# Designing an antibody Fv against a DUF3168 domain-containing protein

The target, a DUF3168 domain-containing protein from a Pseudomonadota bacterium: MDNVTLGLAFARLGAQVAGRRPLCATAQDGSLVLVCQSSGFSRPDSNVLRYSASLSQTTAGRAQIEALRQGLVAATSAGTPVRLIIQTPSTGRFPSRVHMRADLVGSVAGFDGDAYSVDFVRMSGEQPDPPPRTRRKS

The starting Fv, numbered sequentially along each chain: VH: EVQLQQSGTVLARPGTSVKMSCKASGYTFTDYWMHWVKQRPGQGLEWIGSIIPKNGDTNYKQKFKGKAKLTAVTSASTAYMEVNSLTNEDSAVYYCTRGLGLDIFDYWGQGTLVTVSA VL: DIQMTQTTSSLSASLGDRVTIGCRASQDIYYYLNWYQQKPDGAVRLLIYYADILESGVPSRFSGSGSGTHFSLTISNLEQEDIGTYFCHQDFSWSNTFGSGTKLEIK

Backbone model:
């Protein structure tokens, strides 16, 4: 059975991606769509979901890391809304799983050039898109 | 293979506490949230709370705040739940379950039966 | 809290039947609805997430549908191993809630 893929998750949030394993993309509405590893979350309080990571500890190609750096710089300076894709690591032979929380919106809480954090809260009144109905073609 | 192995049946007296365990294997314990769910006989499933094993942060359903305490020992890949001040209302099967996409429960332990009797 | 209602508490059907189990949310939960199967021995597994996406390893005779406040789980071509209790679960709120369950028995 098909799971939601990374490309479909970006598209559902209004972003088009190319290349392998994108870490982020800019959506049509100007928001930054960010791939967050499931292990990177904390709860500073009951209404905030915080993602924390560092560029230097991210396993990805140079192009993907640079795109992420540029996205974080822009989002920090402009106060750009951040949208969330959660990636859960693979278990042995199975690929990683991808999930969306389209009901959440974030803002960059800090970025020092390497370490970054994003605080996500629930979108009041916004309706997420329905799940994809098409089968994955692989 | 992902497995969540829970500790065995507990017979407890009212007013005491019980601490049960959930040992994870087949995946990286700190990559996923762990949730706990209660099921009383003849009743449905009730979410108790979650723990982020990487840092120990917890979130509880309001009725279980102060009643349940969730902890994790990352070096042992084991989550724990302690239920205090036991009453007959605490007699239940307690499940641990792994959170996928944070709150989608994709793997469940076999359950721990707790029976509280005078 | 968001109330999840499964009106049918138990259901009896024959092998090969098509069975539909309903679930209703007290407010709009969009597509944040999951289905679980609890076997008679207490073992629980995920069947469906995001209302209609089948979990890996779950037989294709299981399907989910719905959005908003009305959801259903359908089992086509009922088999003996489908005996158990079926629960819906909303994960839209930070305080997860489950339906009361629908027990499925095979005559």
């Amino acid at each position: 059975m098909d799971n939601v893929t990374l490309g479909l998750a970006f598209a559902r949030l209004g972003a088009q991606v190319a290349g392998r394993r994108p870490l982020c993309a800019t959506a049509q509405d100007g928001s930054l769509v960010l791939v967050c590893q499931s292990s990177g979350f904390s709860r500073p309080d009951s209404n905030v979901l915080r993602y924390s990571a560092s560029l230097s500890q991210t396993t990805a190609g140079r192009a993907q890391i640079e795109a992420l750096r540029q996205g974080l710089v822009a989002a920090t300076s402009a106060g750009t809304p951040v949208r969330l894709i959660i990636q859960t690591p693979s278990t042995g032979r199975f690929p990683s799983r991808v999930h969306m929380r389209a009901d959440l919106v974030g803002s960059v809480a800090g970025f020092d050039g390497d370490a970054y954090s994003v605080d996500f809260v629930r979108m009041s009144g916004e309706q997420p898109d329905p799940p994809p109905r098409t089968r994955r073609k692989s | 293979e992902v497995q969540l192995q829970q500790s065995g049946t507990v017979l407890a007296r009212p007013g005491t506490s019980v601490k049960m365990s959930c040992k994870a294997s087949g995946y990286t314990f700190t990559d996923y949230w762990m949730h706990w769910v209660k099921q009383r006989p003849g009743q449905g499933l009730e979410w108790i709370g979650s723990i982020i094993p990487k840092n120990g942060d917890t979130n509880y359903k309001q009725k279980f705040k102060g009643k349940a305490k969730l902890t994790a020992v990352t070096s042992a890949s084991t989550a724990y739940m302690e239920v205090n001040s036991l009453t007959n209302e605490d007699s239940a099967v307690y499940y641990c379950t792994r959170g996928l996409g944070l709150d989608i429960f994709d793997y469940w332990g076999q359950g721990t039966l707790v029976t509280v009797s005078a | 809290d968001i109330q999840m209602t499964q009106t049918t508490s138990s259901l009896s059907a024959s092998l090969g039947d098509r069975v539909t189990i309903g679930c209703r949310a007290s407010q709009d939960i969009y597509y944040y609805l999951n289905w679980y199967q609890q076997k008679p021995d207490g073992a629980v597994r995920l069947l469906i997430y995001y209302a209609d996406i089948l979990e890996s390893g779950v037989p294709s005779r299981f399907s989910g549908s719905g959005s908003g406040t009305h959801f259903s789980l359908t089992i086509s071509n009922l088999e003996q191993e489908d005996i158990g209790t079926y629960f819906c679960h909303q994960d839209f709120s930070w305080s997860n809630t489950f339906g009361s369950g629908t027990k499925l028995e095979i005559k």

All structures and binding effects here are model predictions, and experiments might show something different.

## 1. Heavy Asp103→Tyr

Let's begin in CDR-H3, where heavy Asp103→Tyr was predicted to bind worse than the starting design. The aspartate had only grazed the target's Arg101. The tyrosine hydrogen-bonded to target Arg43 instead, and the backbone of light Asp91 gained a hydrogen bond to target Arg101.

Why would added bonds not help? Perhaps a negative charge near these arginines was worth more than its sparse contacts suggested. The aspartate stayed.

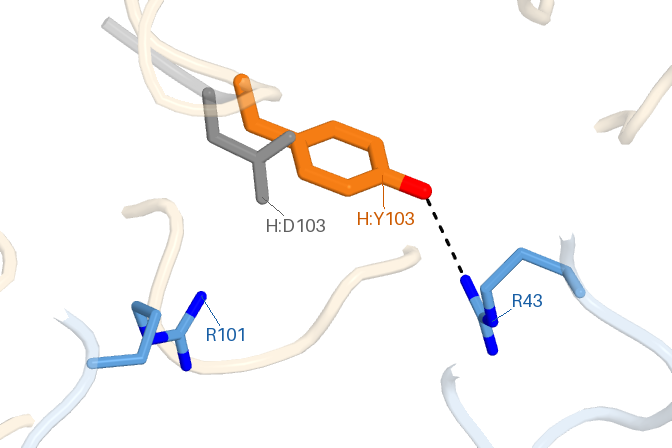
Heavy Asp103→Tyr beside target Arg43 and Arg101, with the old side chain in gray, the new one in orange and the target's residues in blue. The close-ups each come from a single predicted structure, whose polar contacts are dashed; some don't hold up in repeat predictions, and the text doesn't count them.

## 2. Light Tyr50→Leu

In CDR-L2, light Tyr50→Leu was predicted to leave binding about the same. The tyrosine had rested against target His99 and hydrogen-bonded to the backbone of target Met100, both in a strand. Leucine kept the His99 contact but had no hydroxyl for the bond.

Meanwhile, heavy Asp103 formed a salt bridge with target Arg101, and heavy Ile104 reached target His99. Those gains may have offset the loss, but the substitution was not adopted.

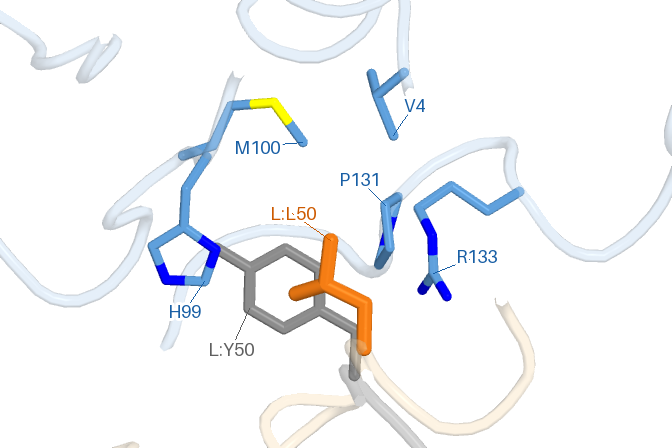
Light Tyr50→Leu, with target Val4, His99 and Met100 among the residues drawn.

## 3. Light Tyr31→Gln

The candidate with light Tyr31→Gln, in CDR-L1, was expected to be a weaker binder. The tyrosine had lain against target Pro130 and Pro131, whereas glutamine found no lasting partner. Heavy Leu100 also left target His99, and light Asp52 lost its salt bridge to target Arg133.

An aromatic face stacks well against proline rings, and a flexible amide is a poor stand-in. The tyrosine may therefore have helped hold the target's C-terminal stretch in place, and it was retained.

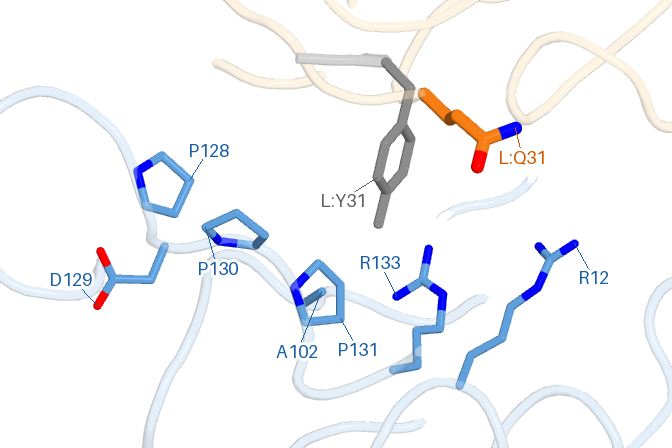
Light Tyr31→Gln near target Pro130, Pro131 and Arg133.

## 4. Light Tyr30→His

Next door, light Tyr30→His made little difference to predicted binding. Tyrosine had touched target Gln127 and Pro128, and the smaller ring reached only Gln127. The backbone of light Asp91 picked up a hydrogen bond to target Arg101, while heavy Leu100 slipped away from target Thr88.

Notice the contrast between neighboring tyrosines: this one's proline contact appeared dispensable. The starting design remained the best design so far.

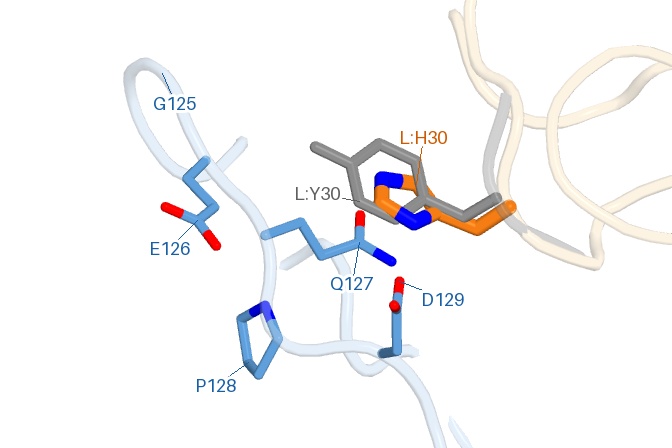
Light Tyr30→His alongside target Gln127 and Pro128.

## 5. Heavy Gly101→Met

Back in CDR-H3, heavy Gly101→Met was predicted to impair binding severely. Glycine, with no side chain, had sat at the fringe of target Ile86, Thr88 and His99. Methionine made contact with Ile86 and His99, and heavy Asp103 gained a salt bridge to target Arg43.

But heavy Asp57 and light Tyr32 lost their hydrogen bonds to the target backbone, at Arg43 and Ala102 respectively, and heavy Leu100 lost target His99. This particular side chain seems to have unsettled the wider interface without filling the site well enough to compensate. It was dropped.

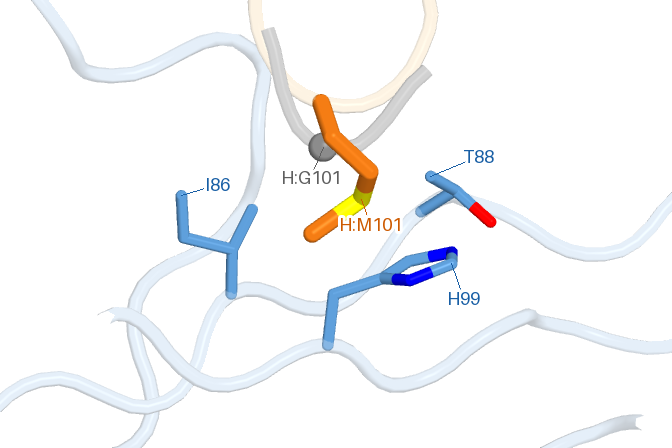
Heavy Gly101→Met facing target Ile86, Thr88 and His99.

## 6. Light Tyr50→Phe

With light Tyr50→Phe, predicted binding was essentially unchanged. Removing the hydroxyl removed the hydrogen bond to the backbone of target Met100, but the ring nestled against target Val4, His99 and Met100. As with leucine, heavy Asp103 paired with target Arg101 and heavy Ile104 met target His99. Light Tyr32 also touched target Met100.

So the hydroxyl did not look essential, although nothing favored replacing the tyrosine.

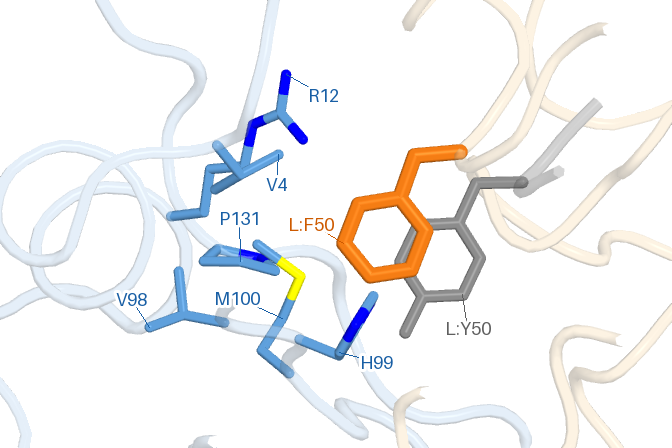
Light Tyr50→Phe beside target Val4, His99 and Met100.

## 7. Heavy Gly101→Phe

Heavy Gly101→Phe was predicted to bind far better. Where glycine had hardly reached the target, the phenyl ring spread across target Ile86, Thr88, Arg97, Val98 and His99, a patch made mostly of strand residues. Its neighbor, heavy Leu100, gave up target Thr88 and His99, as though the ring had taken over that job.

Compare this with methionine. Both side chains are large and hydrophobic, yet their outcomes were opposite, so shape probably mattered. A flat, rigid ring could cover a surface that a thin, flexible chain touched only in part. This candidate became the best design so far.

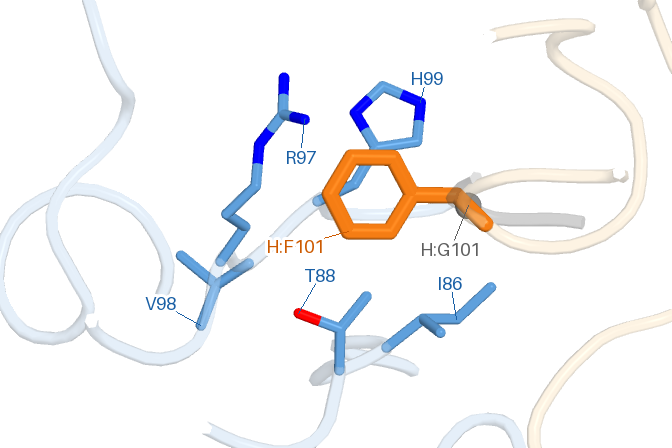
Heavy Gly101→Phe with target Ile86, Thr88, Arg97, Val98 and His99.

## 8. Light Trp94→Arg

On that new background, light Trp94→Arg in CDR-L3 was expected to bind about equally well. Tryptophan had contacted target Arg43, Asn47, Leu49 and Leu104. Arginine lay along target Arg43 and Ser46, abandoning the leucines and bringing two positive charges together.

We might have expected a penalty, and the contacts do not explain its absence. Tryptophan was kept.

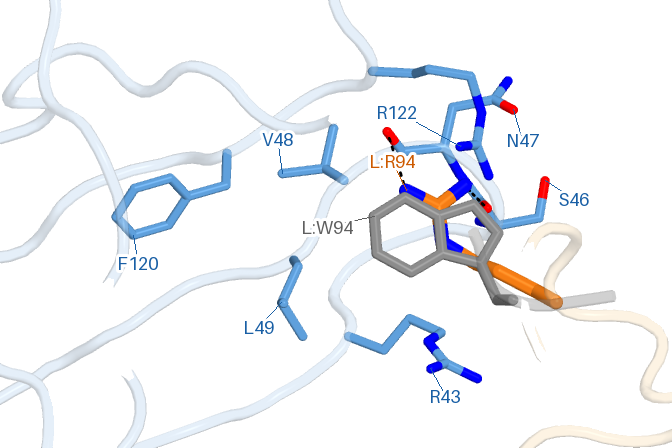
Light Trp94→Arg near target Arg43, Ser46, Asn47 and Leu49.

## 9. Light Tyr30→Gly and light Phe92→Tyr

Together, light Tyr30→Gly and light Phe92→Tyr were predicted to improve binding. In CDR-L1, glycine surrendered the tyrosine's contact with target Pro128. In CDR-L3, the new tyrosine lay against target Asp103 and Arg122, as phenylalanine had, and its backbone now hydrogen-bonded to target Arg101 and Arg122. Heavy Asp31 lost its backbone hydrogen bond to target Ser38.

Because the new bonds came from the binder's backbone, they suggest a small shift of the loop, not a direct effect of the added hydroxyl. The substitutions arrived together, so we cannot credit either alone. Both were carried forward.

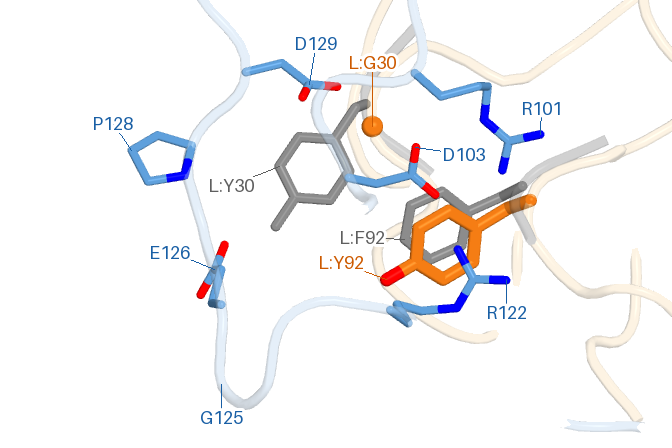
Light Tyr30→Gly and light Phe92→Tyr, with target Arg101, Asp103, Arg122 and Pro128.

## 10. Light Asn96→Leu

Farther along CDR-L3, light Asn96→Leu was predicted to be roughly neutral. Neither residue made persistent contact with the target. Elsewhere, light Asp91 gained a backbone hydrogen bond to target Arg101, and light Asp52 lost a backbone-to-backbone bond with target Met1.

Extra hydrophobic surface presumably had little to offer with no target residue in reach, and asparagine stayed.

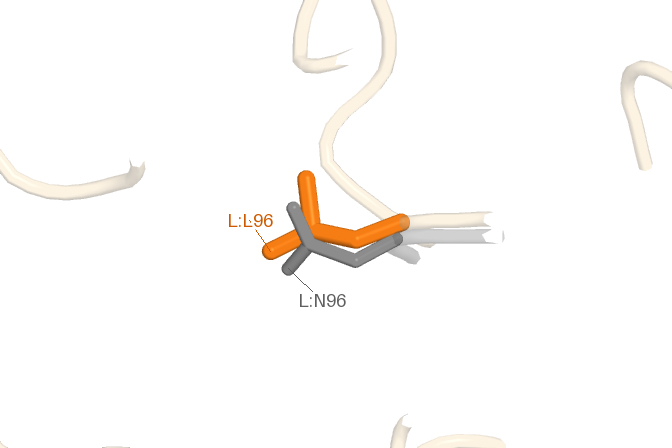
Light Asn96→Leu, with no target residue close enough to be drawn.

## 11. Light Tyr49→Asn

The framework substitution light Tyr49→Asn also left predicted binding much as it was. Tyrosine had hydrogen-bonded to target Arg97, which the shorter asparagine scarcely reached. Heavy Ile104 gained contact with target His99, and light Leu54 formed a backbone-to-backbone hydrogen bond with target Met1.

The tyrosine's bond was apparently either minor or compensated for. The best design so far did not change.

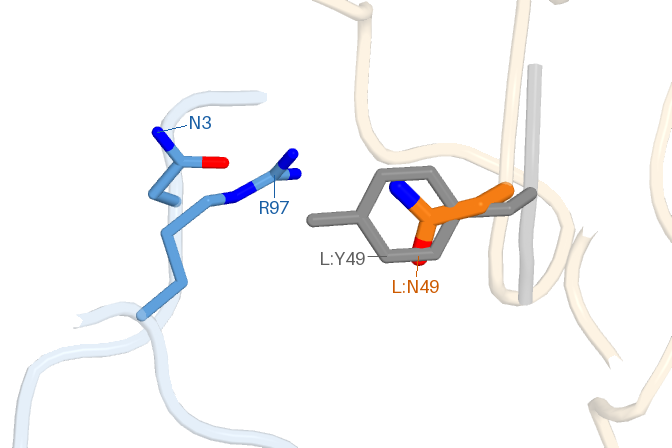
Light Tyr49→Asn near target Asn3 and Arg97.

## 12. Light Tyr92→Thr

Light Tyr92→Thr was expected to be neither a stronger nor a weaker binder. Threonine only brushed target Arg101, Asp103 and Arg122, giving up the tyrosine's packing and backbone hydrogen bonds. Light Tyr31 lost target Pro130, and light Tyr32 lost its bond to target Asp103.

On the heavy chain, Asp31 exchanged contact with target Ser39 for a hydrogen bond to target Ser38, Asp57 bonded to the backbone of target Arg43, and Ile104 reached target His99. These changes may have balanced out. Tyrosine was retained, but the position evidently did not require a ring.

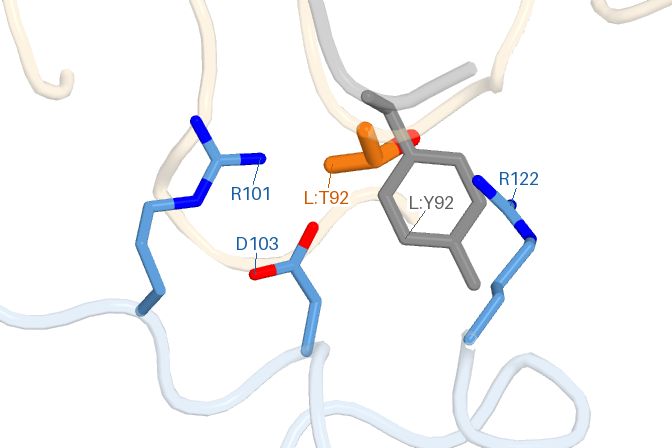
Light Tyr92→Thr beside target Arg101, Asp103 and Arg122.

## 13. Light Tyr49→Thr and light Trp94→Arg

Combining light Tyr49→Thr with light Trp94→Arg gave a candidate predicted to bind worse. Threonine lost the hydrogen bond to target Arg97. Tryptophan had covered target Arg43, Ser46, Asn47, Val48, Leu49 and Leu104. Arginine touched Arg43 and bonded to the Ser46 backbone, but its charge sat close to both target Arg43 and Arg122. Light Asp52 also let go of target Met1, while light Asp91 gained a backbone bond to target Arg101.

Repulsion and lost packing are tempting explanations. Remember, though, that this arginine had been tolerated alone on an earlier design, as had a different short residue at light position 49. The cost could have come from either substitution or from their sum, and neither was kept.

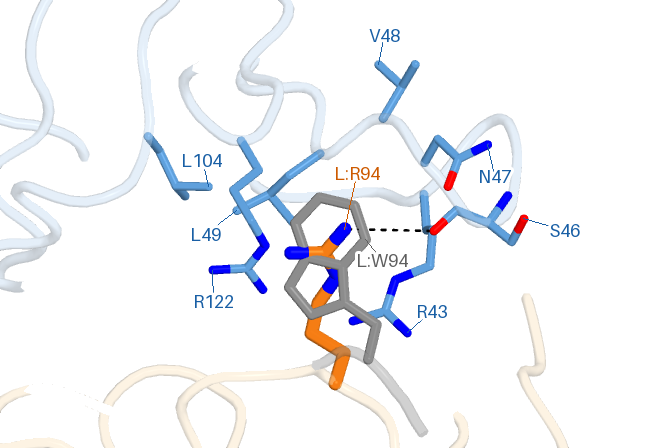
Light Trp94→Arg among target Arg43, Ser46, Leu49, Leu104 and Arg122.

## 14. Heavy Trp33→Phe

In CDR-H1, heavy Trp33→Phe was expected to give a stronger binder. Tryptophan had contacted target Phe41, Arg43 and Leu49. The smaller ring kept the hydrophobic partners and released the arginine.

Around it, the backbone of heavy Asp31 hydrogen-bonded to target Ser38, while heavy Asn55 and Asp57 bonded to the target backbone at Phe41 and Arg43. Trimming the ring may have let this target loop settle against the heavy chain. Light Asp52 lost its backbone bond with target Met1, and light Tyr92 lost those with target Arg101 and Arg122. Even so, this became the best design so far.

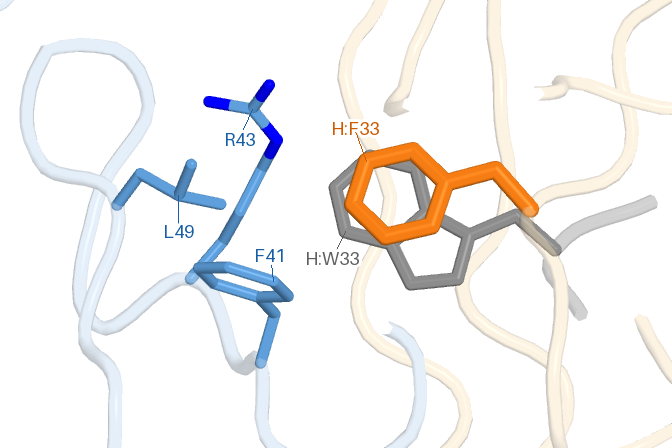
Heavy Trp33→Phe with target Phe41, Arg43 and Leu49.

## 15. Light Tyr50→Leu

Tried on this updated design, light Tyr50→Leu was predicted to impair binding. Tyrosine had lain against target His99 and Met100, and leucine held only His99. Heavy Tyr32 lost target Thr88, heavy Phe101 lost a backbone hydrogen bond to target Arg101, and light Ser93 lost its bond to the backbone of target Asp103.

The same substitution had been neutral in the starting design, where new contacts appeared elsewhere. Here none did, which suggests that tolerance at this position depended on its surroundings. Tyrosine stayed.

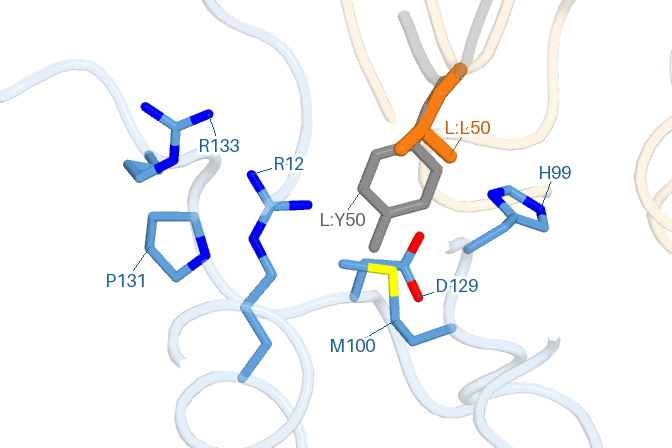
Light Tyr50→Leu near target His99, Met100 and Pro131.

## The final design and what this target wants

The best design overall was candidate 14, carrying heavy Trp33→Phe, heavy Gly101→Phe, light Tyr30→Gly and light Phe92→Tyr. It was predicted to bind far better than the start, with a confidently modelled interface.

Its sequence: VH: EVQLQQSGTVLARPGTSVKMSCKASGYTFTDYFMHWVKQRPGQGLEWIGSIIPKNGDTNYKQKFKGKAKLTAVTSASTAYMEVNSLTNEDSAVYYCTRGLFLDIFDYWGQGTLVTVSA VL: DIQMTQTTSSLSASLGDRVTIGCRASQDIGYYLNWYQQKPDGAVRLLIYYADILESGVPSRFSGSGSGTHFSLTISNLEQEDIGTYFCHQDYSWSNTFGSGTKLEIK

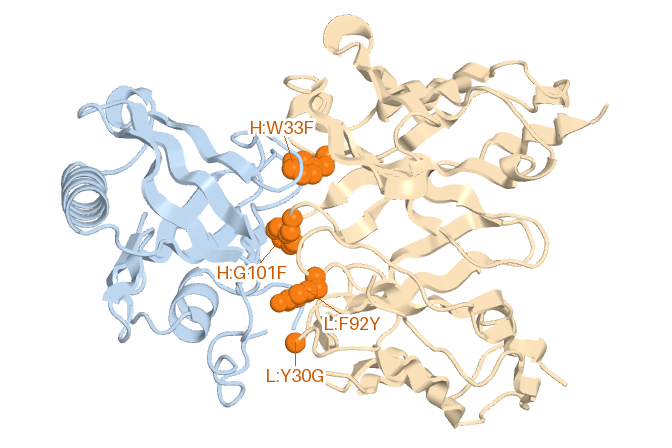
The whole final complex, with the target in pale blue, the binder in pale orange and the side chains that differ from the start as orange spheres.

So what should we take away? Above all, the predictions favored a flat aromatic ring at heavy position 101, covering target Ile86, Thr88 and Arg97 through His99. At heavy position 33, they preferred phenylalanine to tryptophan against target Phe41 and Leu49, with polar CDR-H2 residues bonding to the nearby target backbone.

On the light chain, they favored keeping Tyr31 against the target's proline-rich tail and an aromatic ring at position 50 against target His99 and Met100. Light Trp94 made broad contact around target Leu49 and Leu104, although its necessity was not established. Acidic residues suited this arginine-rich surface: light Asp52, Glu55 and Asp91 paired with target Arg133, Arg97 and Arg101, respectively. Light positions 30, 49, 92 and 96 looked more forgiving.

The predictions argued against methionine at heavy 101, tyrosine in place of heavy Asp103, glutamine at light 31, and light Thr49 combined with Arg94. They also cautioned against leucine at light 50, which was tolerated at the start but not once the surrounding interface had changed.